# Fitting an antibody to a helix-turn-helix regulator

How does an antibody grip a surface that is part oily and part charged? The target, a helix-turn-helix transcriptional regulator from Pseudomonadota, presents helices where arginine and aspartate sit among leucines and isoleucines, flanked by glycine-containing loops. A binder must cover the nonpolar patches while compensating polar groups for the water they lose.

Target sequence: MELLIFAHNFKQARLNAGLTQTDITKRIGISQAYVSDVERAVVDPSLTHMALLARIVGKPLHELLKPSPTLKSSPTK

Starting antibody Fv: VH: QVQLVQSGSELKKPGASVKVSCKASEYSPLYPWINWVKQAPGQGFEWMGWIFIDLSKTTYAQGFTGRFVFSLDTSVSTAYLQISSLKAEDTATYYCANEYQQYLAYWGQGTTVTVSS VL: DVVMTQTPPSLPVNPGEPASISCRSSQSLLRSLGLNFLHWYLQKPGQSPQLLIYKASNRASGVPDRFSGSGSGTDFTLKISWVEAEDVGVYFCSQGVKEPFTFGGGTKLEIK

A model of the two together, with the target as the first chain:
Amino acid sequence: MELLIFAHNFKQARLNAGLTQTDITKRIGISQAYVSDVERAVVDPSLTHMALLARIVGKPLHELLKPSPTLKSSPTK
Amino acid sequence: QVQLVQSGSELKKPGASVKVSCKASEYSPLYPWINWVKQAPGQGFEWMGWIFIDLSKTTYAQGFTGRFVFSLDTSVSTAYLQISSLKAEDTATYYCANEYQQYLAYWGQGTTVTVSS
Amino acid sequence: DVVMTQTPPSLPVNPGEPASISCRSSQSLLRSLGLNFLHWYLQKPGQSPQLLIYKASNRASGVPDRFSGSGSGTDFTLKISWVEAEDVGVYFCSQGVKEPFTFGGGTKLEIK
């Protein structure tokens, strides 16, 4: 639930915002390997890190934790 | 809708300090990046950097790494720009702005700092 | 730093006429999903800047549809399909790809 849901939703939110993994790492100082591992569901990010990543891509954390009926997501109108 | 209200304009002498406040009308989880921008009289904009609310982490553009300090008081939803050892070249209008996805979505009304002998 | 070159510096226009402002960047502003991190702001006389267009072509909330943005990579255009008196002010382009975020020199739109 948690690992796969956040990984998919975060990656989609990042791509929809036009941000690279490097954009995230350069600004905040977290490693690109960690962001990649989160997006590939290889690591289980802490609540603090999930909240931080959500704010970086401009989404409330609860939206990134909701199961998606599809892999598509749209920006909030 | 976020509304940013800045403190009033200031007249200062060289060598003094000034602290500009930038108060948000409401908390928004979408706008954790507070950017600061300088506009000298009759000129364009010069990006000064940002403060990231969640970590109080700051970045300063080159040219603003010495006498300029960004800070926060989250209990009153207020960001601050402090400029020490004021010089005549610091005379400008200073804006705070909420950044969303690397663009400046909402701007404060500006605070004019005038430095003269 | 990414240099933003904006033309013209001054743009006198009769009311009802179209207007066009060009912005060129020294580096590509194109990102993933075809998004360009080029933004347009308007500073009306005596006011703070307000966002007009984000990511090259998206109108900010409340911006009339007579404003449109286009372009990709390094060449961008802001168009006003017909100018109204309330459009007077200085228009700035800005890039959000690379820190420091940089601005064009501005275009002062005036009514003839």

HC and LC mark the binder's heavy and light chains, each numbered sequentially. All structures and binding changes here are computed predictions, not measurements.

## HC proline 32 to valine

Q: What would you expect from this CDR-H1 mutation?

A: Expect weaker binding. HC Pro32 rests against target Arg55, and the valine mutant cannot be placed reliably on the target. Proline's ring may hold the loop in a useful shape.

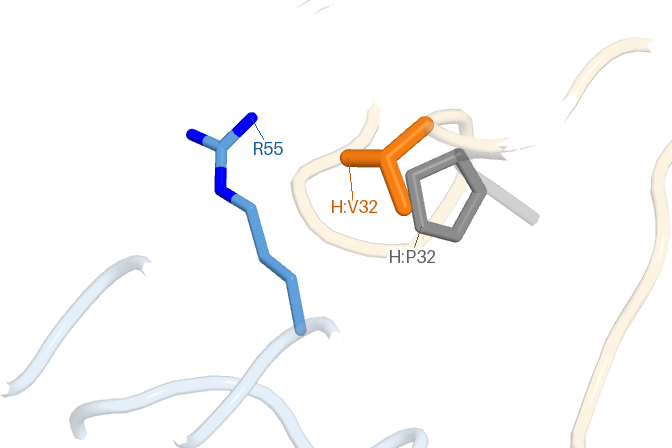
HC proline 32 to valine near target Arg55, with the old side chain gray, the new one orange and target residues blue. Each close-up shows one of several predicted models, with close polar atoms joined by dashes; the description keeps to bonds found in a majority of the models.

## HC aspartate 54 to phenylalanine and tyrosine 100 to isoleucine; LC leucine 33 to tryptophan and phenylalanine 37 to arginine

Q: How does predicted affinity change with these four mutations?

A: It falls. Originally, HC Asp54 forms a salt bridge with target Arg55, while HC Tyr100, LC Leu33 and LC Phe37 touch target Gly58, Leu15 and Gly18 respectively. The mutant has no dependable bound structure, and no single mutation can be blamed.

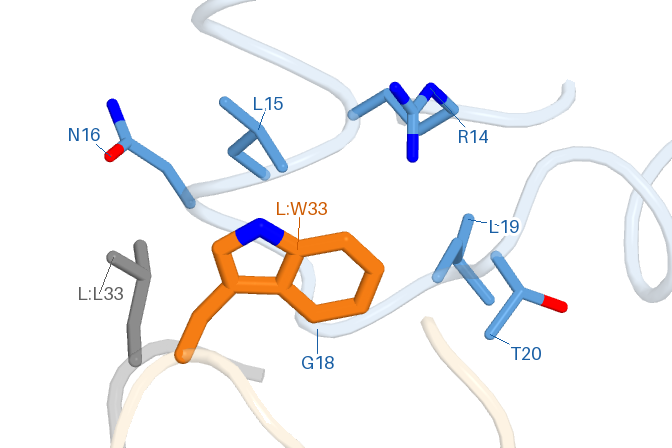
LC leucine 33 to tryptophan near target Leu15, Asn16 and Gly18.

## HC proline 29 to leucine, leucine 30 to methionine, serine 56 to glycine and tyrosine 100 to phenylalanine

Q: How would you characterise their combined effect?

A: Favourable: predicted binding improves, and all four are carried forward. HC Leu29 keeps the backbone hydrogen bond to target Arg55. HC residue 30 leaves target Gly58, Lys59 and Pro60 for Lys77, while HC Phe100 keeps target Gly58 and adds Ser74 and Pro75. HC residue 56 makes no lasting contact in either form.

HC Tyr31, Trp33 and Gln101 gain hydrogen bonds to the target backbone, though HC Asp54 and Leu55 lose some packing. Reaching the target's C-terminal tail may help, but the credit belongs to the set.

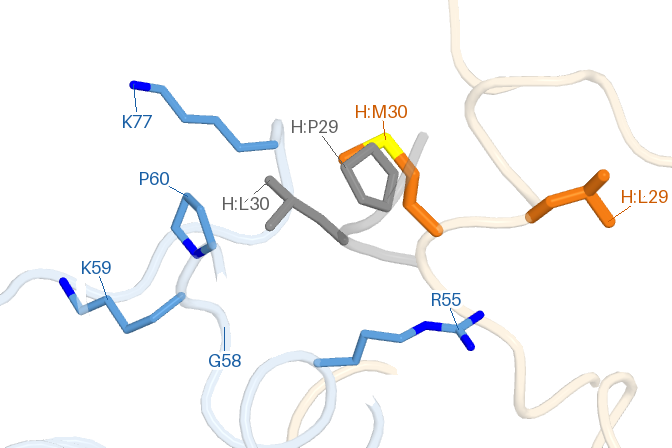
HC leucine 30 to methionine and proline 29 to leucine, with target Arg55, Gly58, Lys59, Pro60 and Lys77.

## HC methionine 30 to glutamate, proline 32 to tryptophan and phenylalanine 100 to leucine; LC serine 61 to leucine

Q: Is this mutant an improvement or a regression against the best design so far?

A: A predicted regression. HC Trp32 still meets target Arg55, but HC Glu30, HC Leu100 and LC Leu61 all let go of the tail. The hydrogen bonds from HC Leu29 and Tyr31 also disappear, so the cost may be shared.

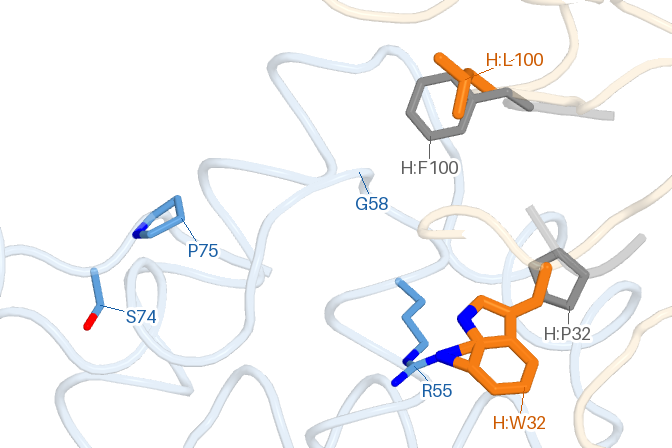
HC phenylalanine 100 to leucine and proline 32 to tryptophan, with target Arg55, Gly58, Ser74 and Pro75.

## LC lysine 98 to glycine

Q: What is the predicted effect on binding?

A: Neutral. Neither residue at this CDR-L3 position holds onto the target, which probably explains the tolerance despite a few contacts shifting elsewhere. Lysine stays.

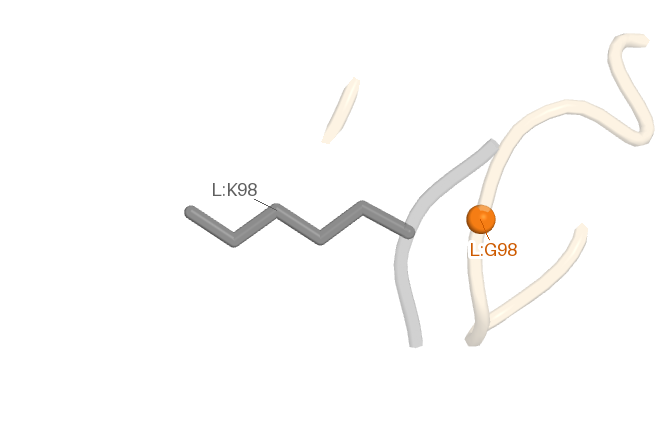
LC lysine 98 to glycine, with no target residue close enough to draw.

## HC phenylalanine 100 to leucine

Q: Should this be considered a gain-of-binding mutant?

A: No, it is predicted to lose binding. The CDR-H3 phenylalanine spans target Gly58, Ser74 and Pro75, whereas leucine only grazes Gly58. In this design, the broad ring seems better able to bridge the target's loop and tail.

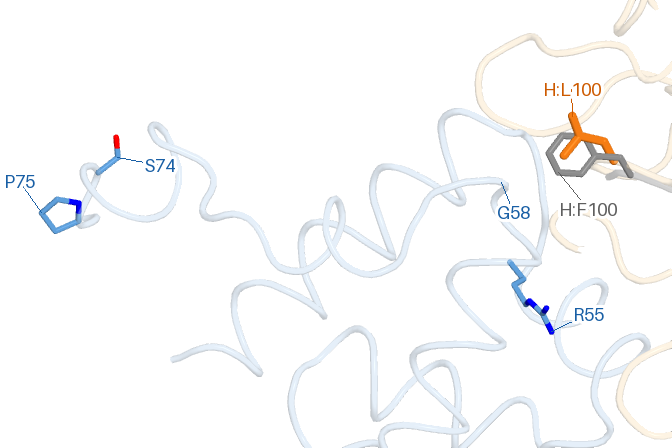
HC phenylalanine 100 to leucine near target Gly58, Ser74 and Pro75.

## LC phenylalanine 37 to tyrosine

Q: What would you expect from adding this hydroxyl to CDR-L1?

A: Expect much weaker binding. LC Phe37 lies against target Gly18 and Leu19, and with tyrosine no convincing complex emerges. Glycine lets a ring approach the backbone closely, perhaps leaving a hydroxyl neither room nor a hydrogen-bond partner.

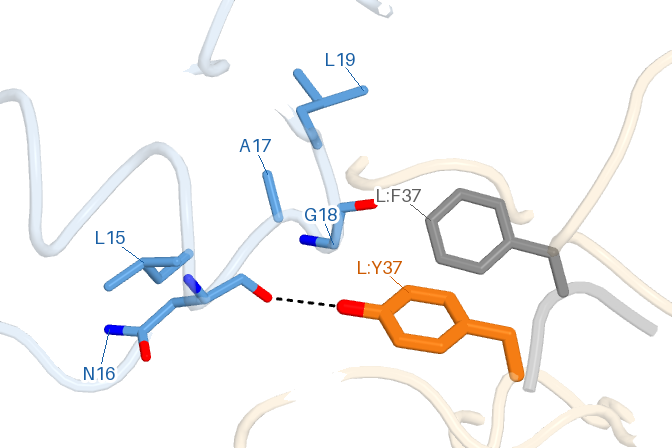
LC phenylalanine 37 to tyrosine beside target Leu15 through Leu19.

## HC tryptophan 33 to leucine

Q: How does predicted affinity respond to this CDR-H1 mutation?

A: It rises sharply, and the mutant becomes the best design so far. Tryptophan touches target Arg27 and Ile56 and hydrogen-bonds to the Arg27 backbone. Leucine keeps only the packing against Arg27.

Its neighbours gain, however: HC Phe52 reaches target Ile56, and HC Asp54 settles against target Leu52 and Arg55. The smaller side chain plausibly lets CDR-H2 sit closer to that helix, outweighing the tail contacts that HC Tyr31 and Phe100 give up.

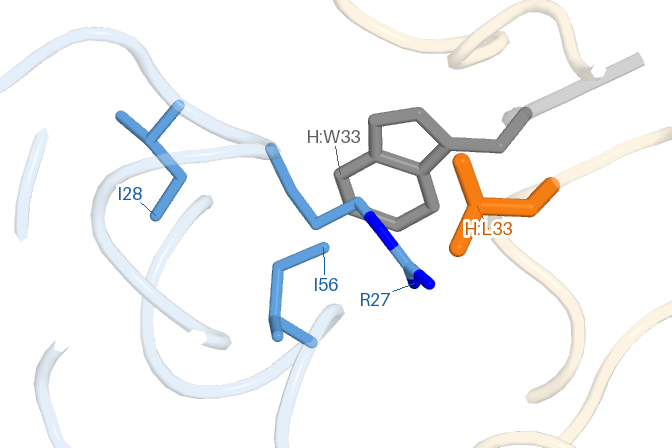
HC tryptophan 33 to leucine among target Arg27, Ile28 and Ile56.

## LC leucine 35 to tyrosine

Q: How would you characterise this CDR-L1 mutation?

A: Unfavourable: modelled binding suffers badly. Leucine skims target Leu15 through Gly18, while tyrosine presses on Asn16 and Gly18 and hydrogen-bonds to the Asn16 backbone. Meanwhile LC Arg31 loses its hydrogen bond to target Gly18, and HC Lys57 leaves target Arg27. The larger ring may win its contacts by displacing better ones.

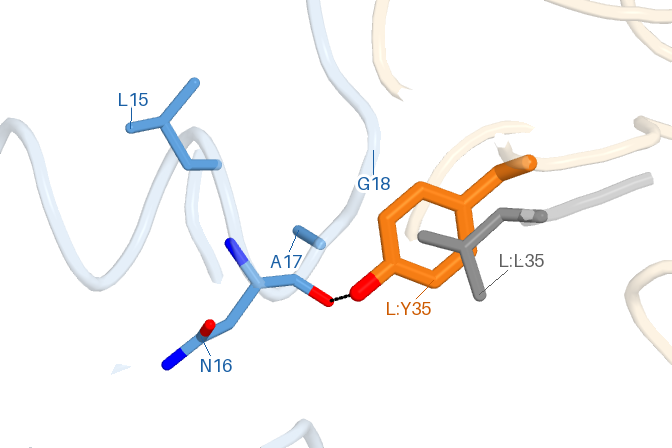
LC leucine 35 to tyrosine beside target Leu15 through Gly18.

## HC proline 32 to valine, leucine 33 to methionine and phenylalanine 52 to leucine; LC phenylalanine 37 to tyrosine

Q: Is this combination an improvement or a regression?

A: A large predicted regression. The three original HC residues together cover target Arg27, Leu52, Arg55 and Ile56, and the mutant finds no trustworthy placement. HC Val32 and LC Tyr37 each do harm alone in earlier designs, so both are suspects.

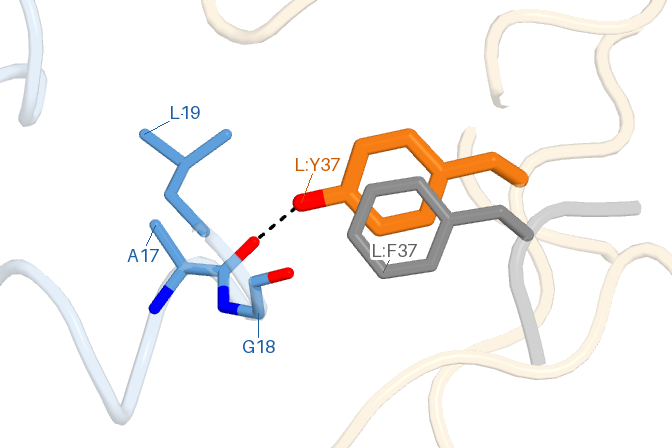
LC phenylalanine 37 to tyrosine near target Ala17, Gly18 and Leu19.

## HC proline 32 to tryptophan

Q: What is the predicted effect?

A: Negative, and strongly so. Proline fits against target Arg55 and Ile56. Tryptophan, for all its size, only brushes Arg55, and HC Leu29 loses its backbone hydrogen bond to that arginine. As with valine, the result suggests that CDR-H1 depends on proline's compact, constrained shape.

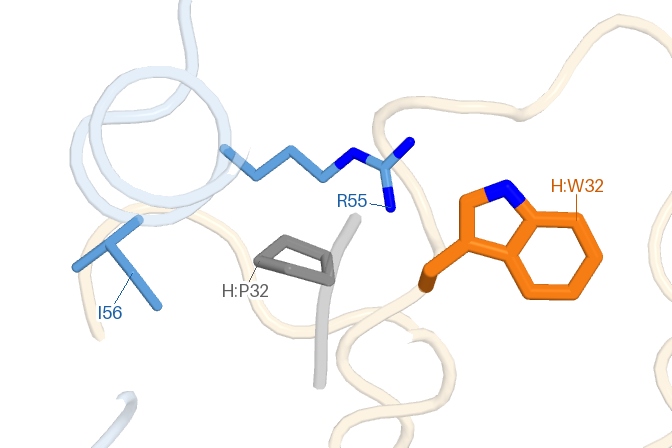
HC proline 32 to tryptophan near target Arg55 and Ile56.

## HC glutamine 102 to lysine

Q: Does this CDR-H3 mutant gain binding?

A: No, predicted binding drops steeply. Glutamine lies against target Leu19 and Asp23. Lysine forms a salt bridge with Asp23 but also brings its positive charge near target Arg27, and HC Gln101 and LC Arg31 lose hydrogen bonds to the target backbone. Repulsion and those losses probably outweigh the new bridge, especially as LC Arg31 already pairs with that aspartate.

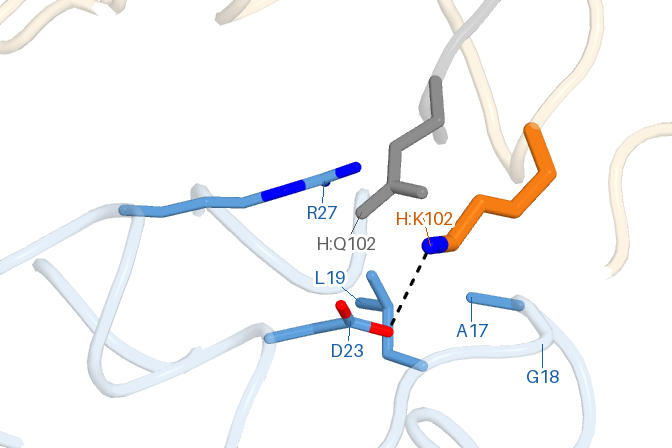
HC glutamine 102 to lysine among target Leu19, Asp23 and Arg27.

## LC lysine 55 to tyrosine

Q: What would you expect from this CDR-L2 mutation?

A: Expect far weaker binding. Lysine donates a hydrogen bond to the backbone of target Ala17. Tyrosine hardly reaches that residue, and HC Gln102 slips off target Leu19. A rigid ring presumably cannot put a donor where the flexible lysine does.

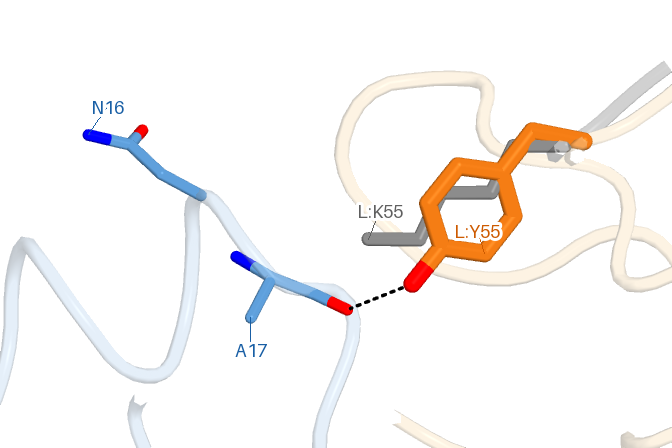
LC lysine 55 to tyrosine near target Asn16 and Ala17.

## HC phenylalanine 52 to tryptophan and phenylalanine 100 to tryptophan; LC leucine 33 to proline and glutamate 99 to isoleucine

Q: What happens to predicted affinity with these four?

A: It falls a long way, leaving no credible complex to inspect. Isoleucine cannot replace the salt bridge from LC Glu99 to target Arg27. The tryptophans may also crowd the interface, and proline may distort CDR-L1, but these effects cannot be separated.

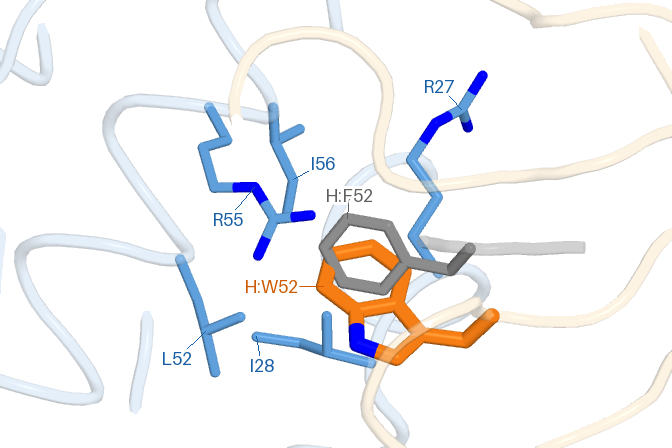
HC phenylalanine 52 to tryptophan among target Arg27, Leu52 and Ile56.

## HC phenylalanine 100 to leucine, now alongside HC Leu33

Q: How would you characterise this mutation in its new setting?

A: Neutral: predicted binding is essentially unaltered, and phenylalanine stays. Both side chains rest on target Gly58. The ring no longer reaches target Ser74 and Pro75 in this design, which may be why leucine now suffices. The cost of a mutation depends on the design that receives it.

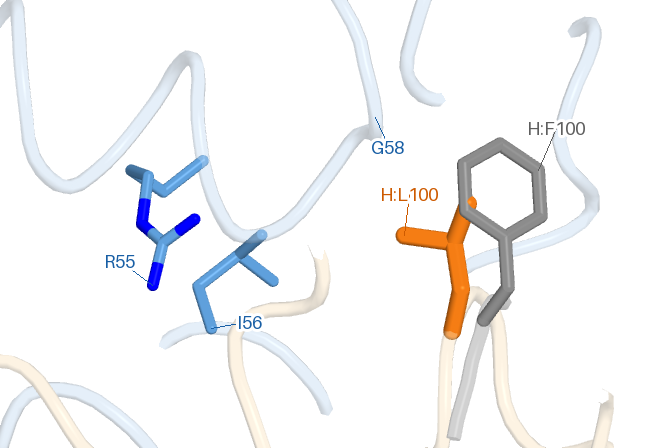
HC phenylalanine 100 to leucine near target Arg55, Ile56 and Gly58.

## HC tyrosine 31 to leucine, proline 32 to aspartate and aspartate 54 to glycine; LC phenylalanine 37 to tyrosine

Q: Against the best design so far, is this an improvement or a regression?

A: A severe predicted regression, with no reliable bound arrangement. The mutant gives up two partners of target Arg55, HC Pro32 and Asp54, and again carries LC Tyr37. Any of the four mutations could contribute.

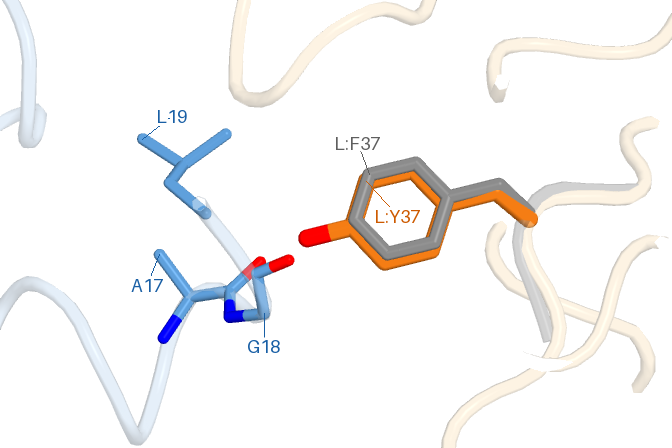
LC phenylalanine 37 to tyrosine near target Ala17, Gly18 and Leu19, with the mutant laid onto the earlier design's pose.

## HC aspartate 54 to asparagine

Q: What is the predicted effect of this CDR-H2 mutation?

A: Negative, by a wide margin. Asparagine still touches target Leu52, but the salt bridge to target Arg55 becomes an ordinary hydrogen bond. Since the two side chains are almost the same size, charge is the likely reason.

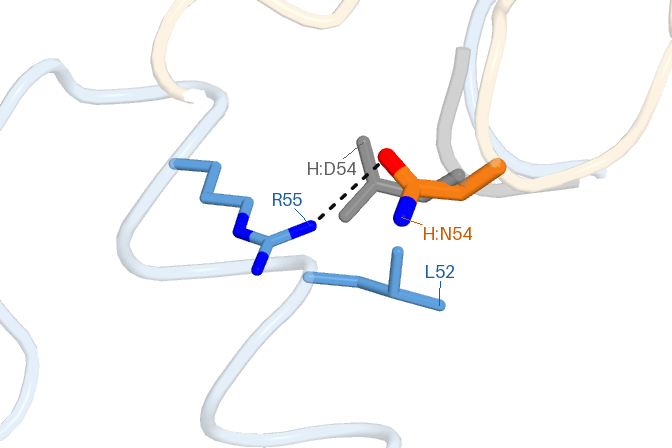
HC aspartate 54 to asparagine near target Leu52 and Arg55.

## LC leucine 33 to serine

Q: Should this CDR-L1 mutation count as a gain of binding?

A: No, predicted binding is about level, and leucine stays. Leucine leans on target Leu15, while serine only skirts Leu15 and Gly18. That hydrophobic contact apparently contributes little.

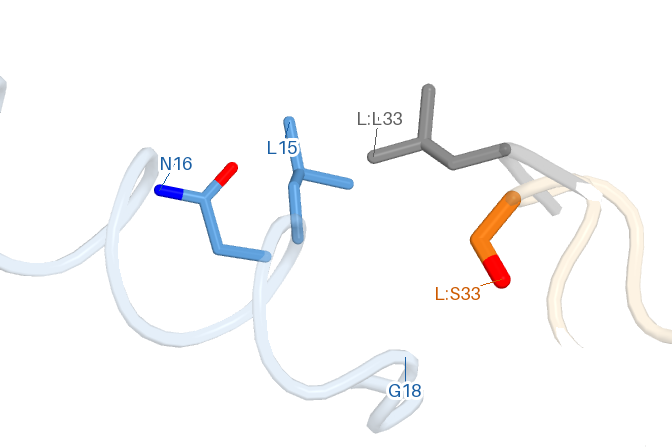
LC leucine 33 to serine near target Leu15, Asn16 and Gly18.

## What this target wants from a binder

The best design overall carries five HC mutations: proline 29 to leucine, leucine 30 to methionine, tryptophan 33 to leucine, serine 56 to glycine and tyrosine 100 to phenylalanine. It is predicted to bind far better than the start, with moderate confidence in the modelled interface.

Final design: VH: QVQLVQSGSELKKPGASVKVSCKASEYSLMYPLINWVKQAPGQGFEWMGWIFIDLGKTTYAQGFTGRFVFSLDTSVSTAYLQISSLKAEDTATYYCANEFQQYLAYWGQGTTVTVSS VL: DVVMTQTPPSLPVNPGEPASISCRSSQSLLRSLGLNFLHWYLQKPGQSPQLLIYKASNRASGVPDRFSGSGSGTDFTLKISWVEAEDVGVYFCSQGVKEPFTFGGGTKLEIK

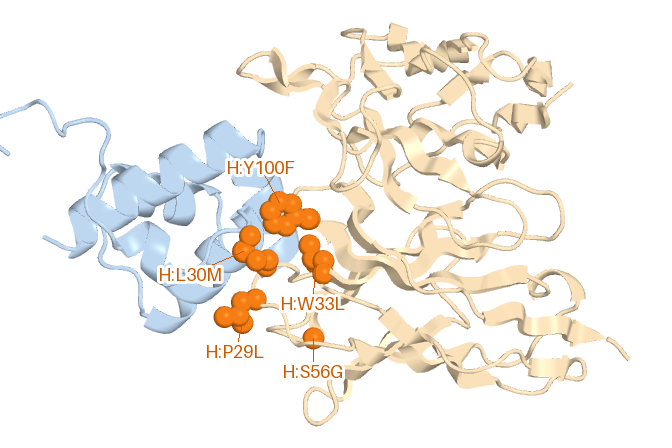
The final complex, with the target pale blue, the binder pale orange and side chains that differ from the start as orange spheres.

Along the helices, the predictions favour paired charges amid snug packing. Target Arg55 calls for a carboxylate at HC 54 and proline at HC 32. Leucine is preferred to tryptophan at HC 33, apparently letting HC Phe52 and Asp54 close in. Glu99 of both HC and LC pairs with target Arg27, and LC Arg31 with target Asp23, though none of these three is mutated alone.

Along the target's Ala17 to Leu19 stretch, the predictions favour lysine as a hydrogen-bond donor at LC 55, a plain phenyl ring at LC 37 and neutral glutamine at HC 102. There is more freedom at LC 33, and in the final setting HC 100 accepts phenylalanine or leucine.

The predictions argue against large rings at HC 32 or LC 35, a hydroxyl at LC 37, a positive charge at HC 102 and a neutral residue at HC 54. A new contact seems worth having only when the rest of the interface can accommodate it.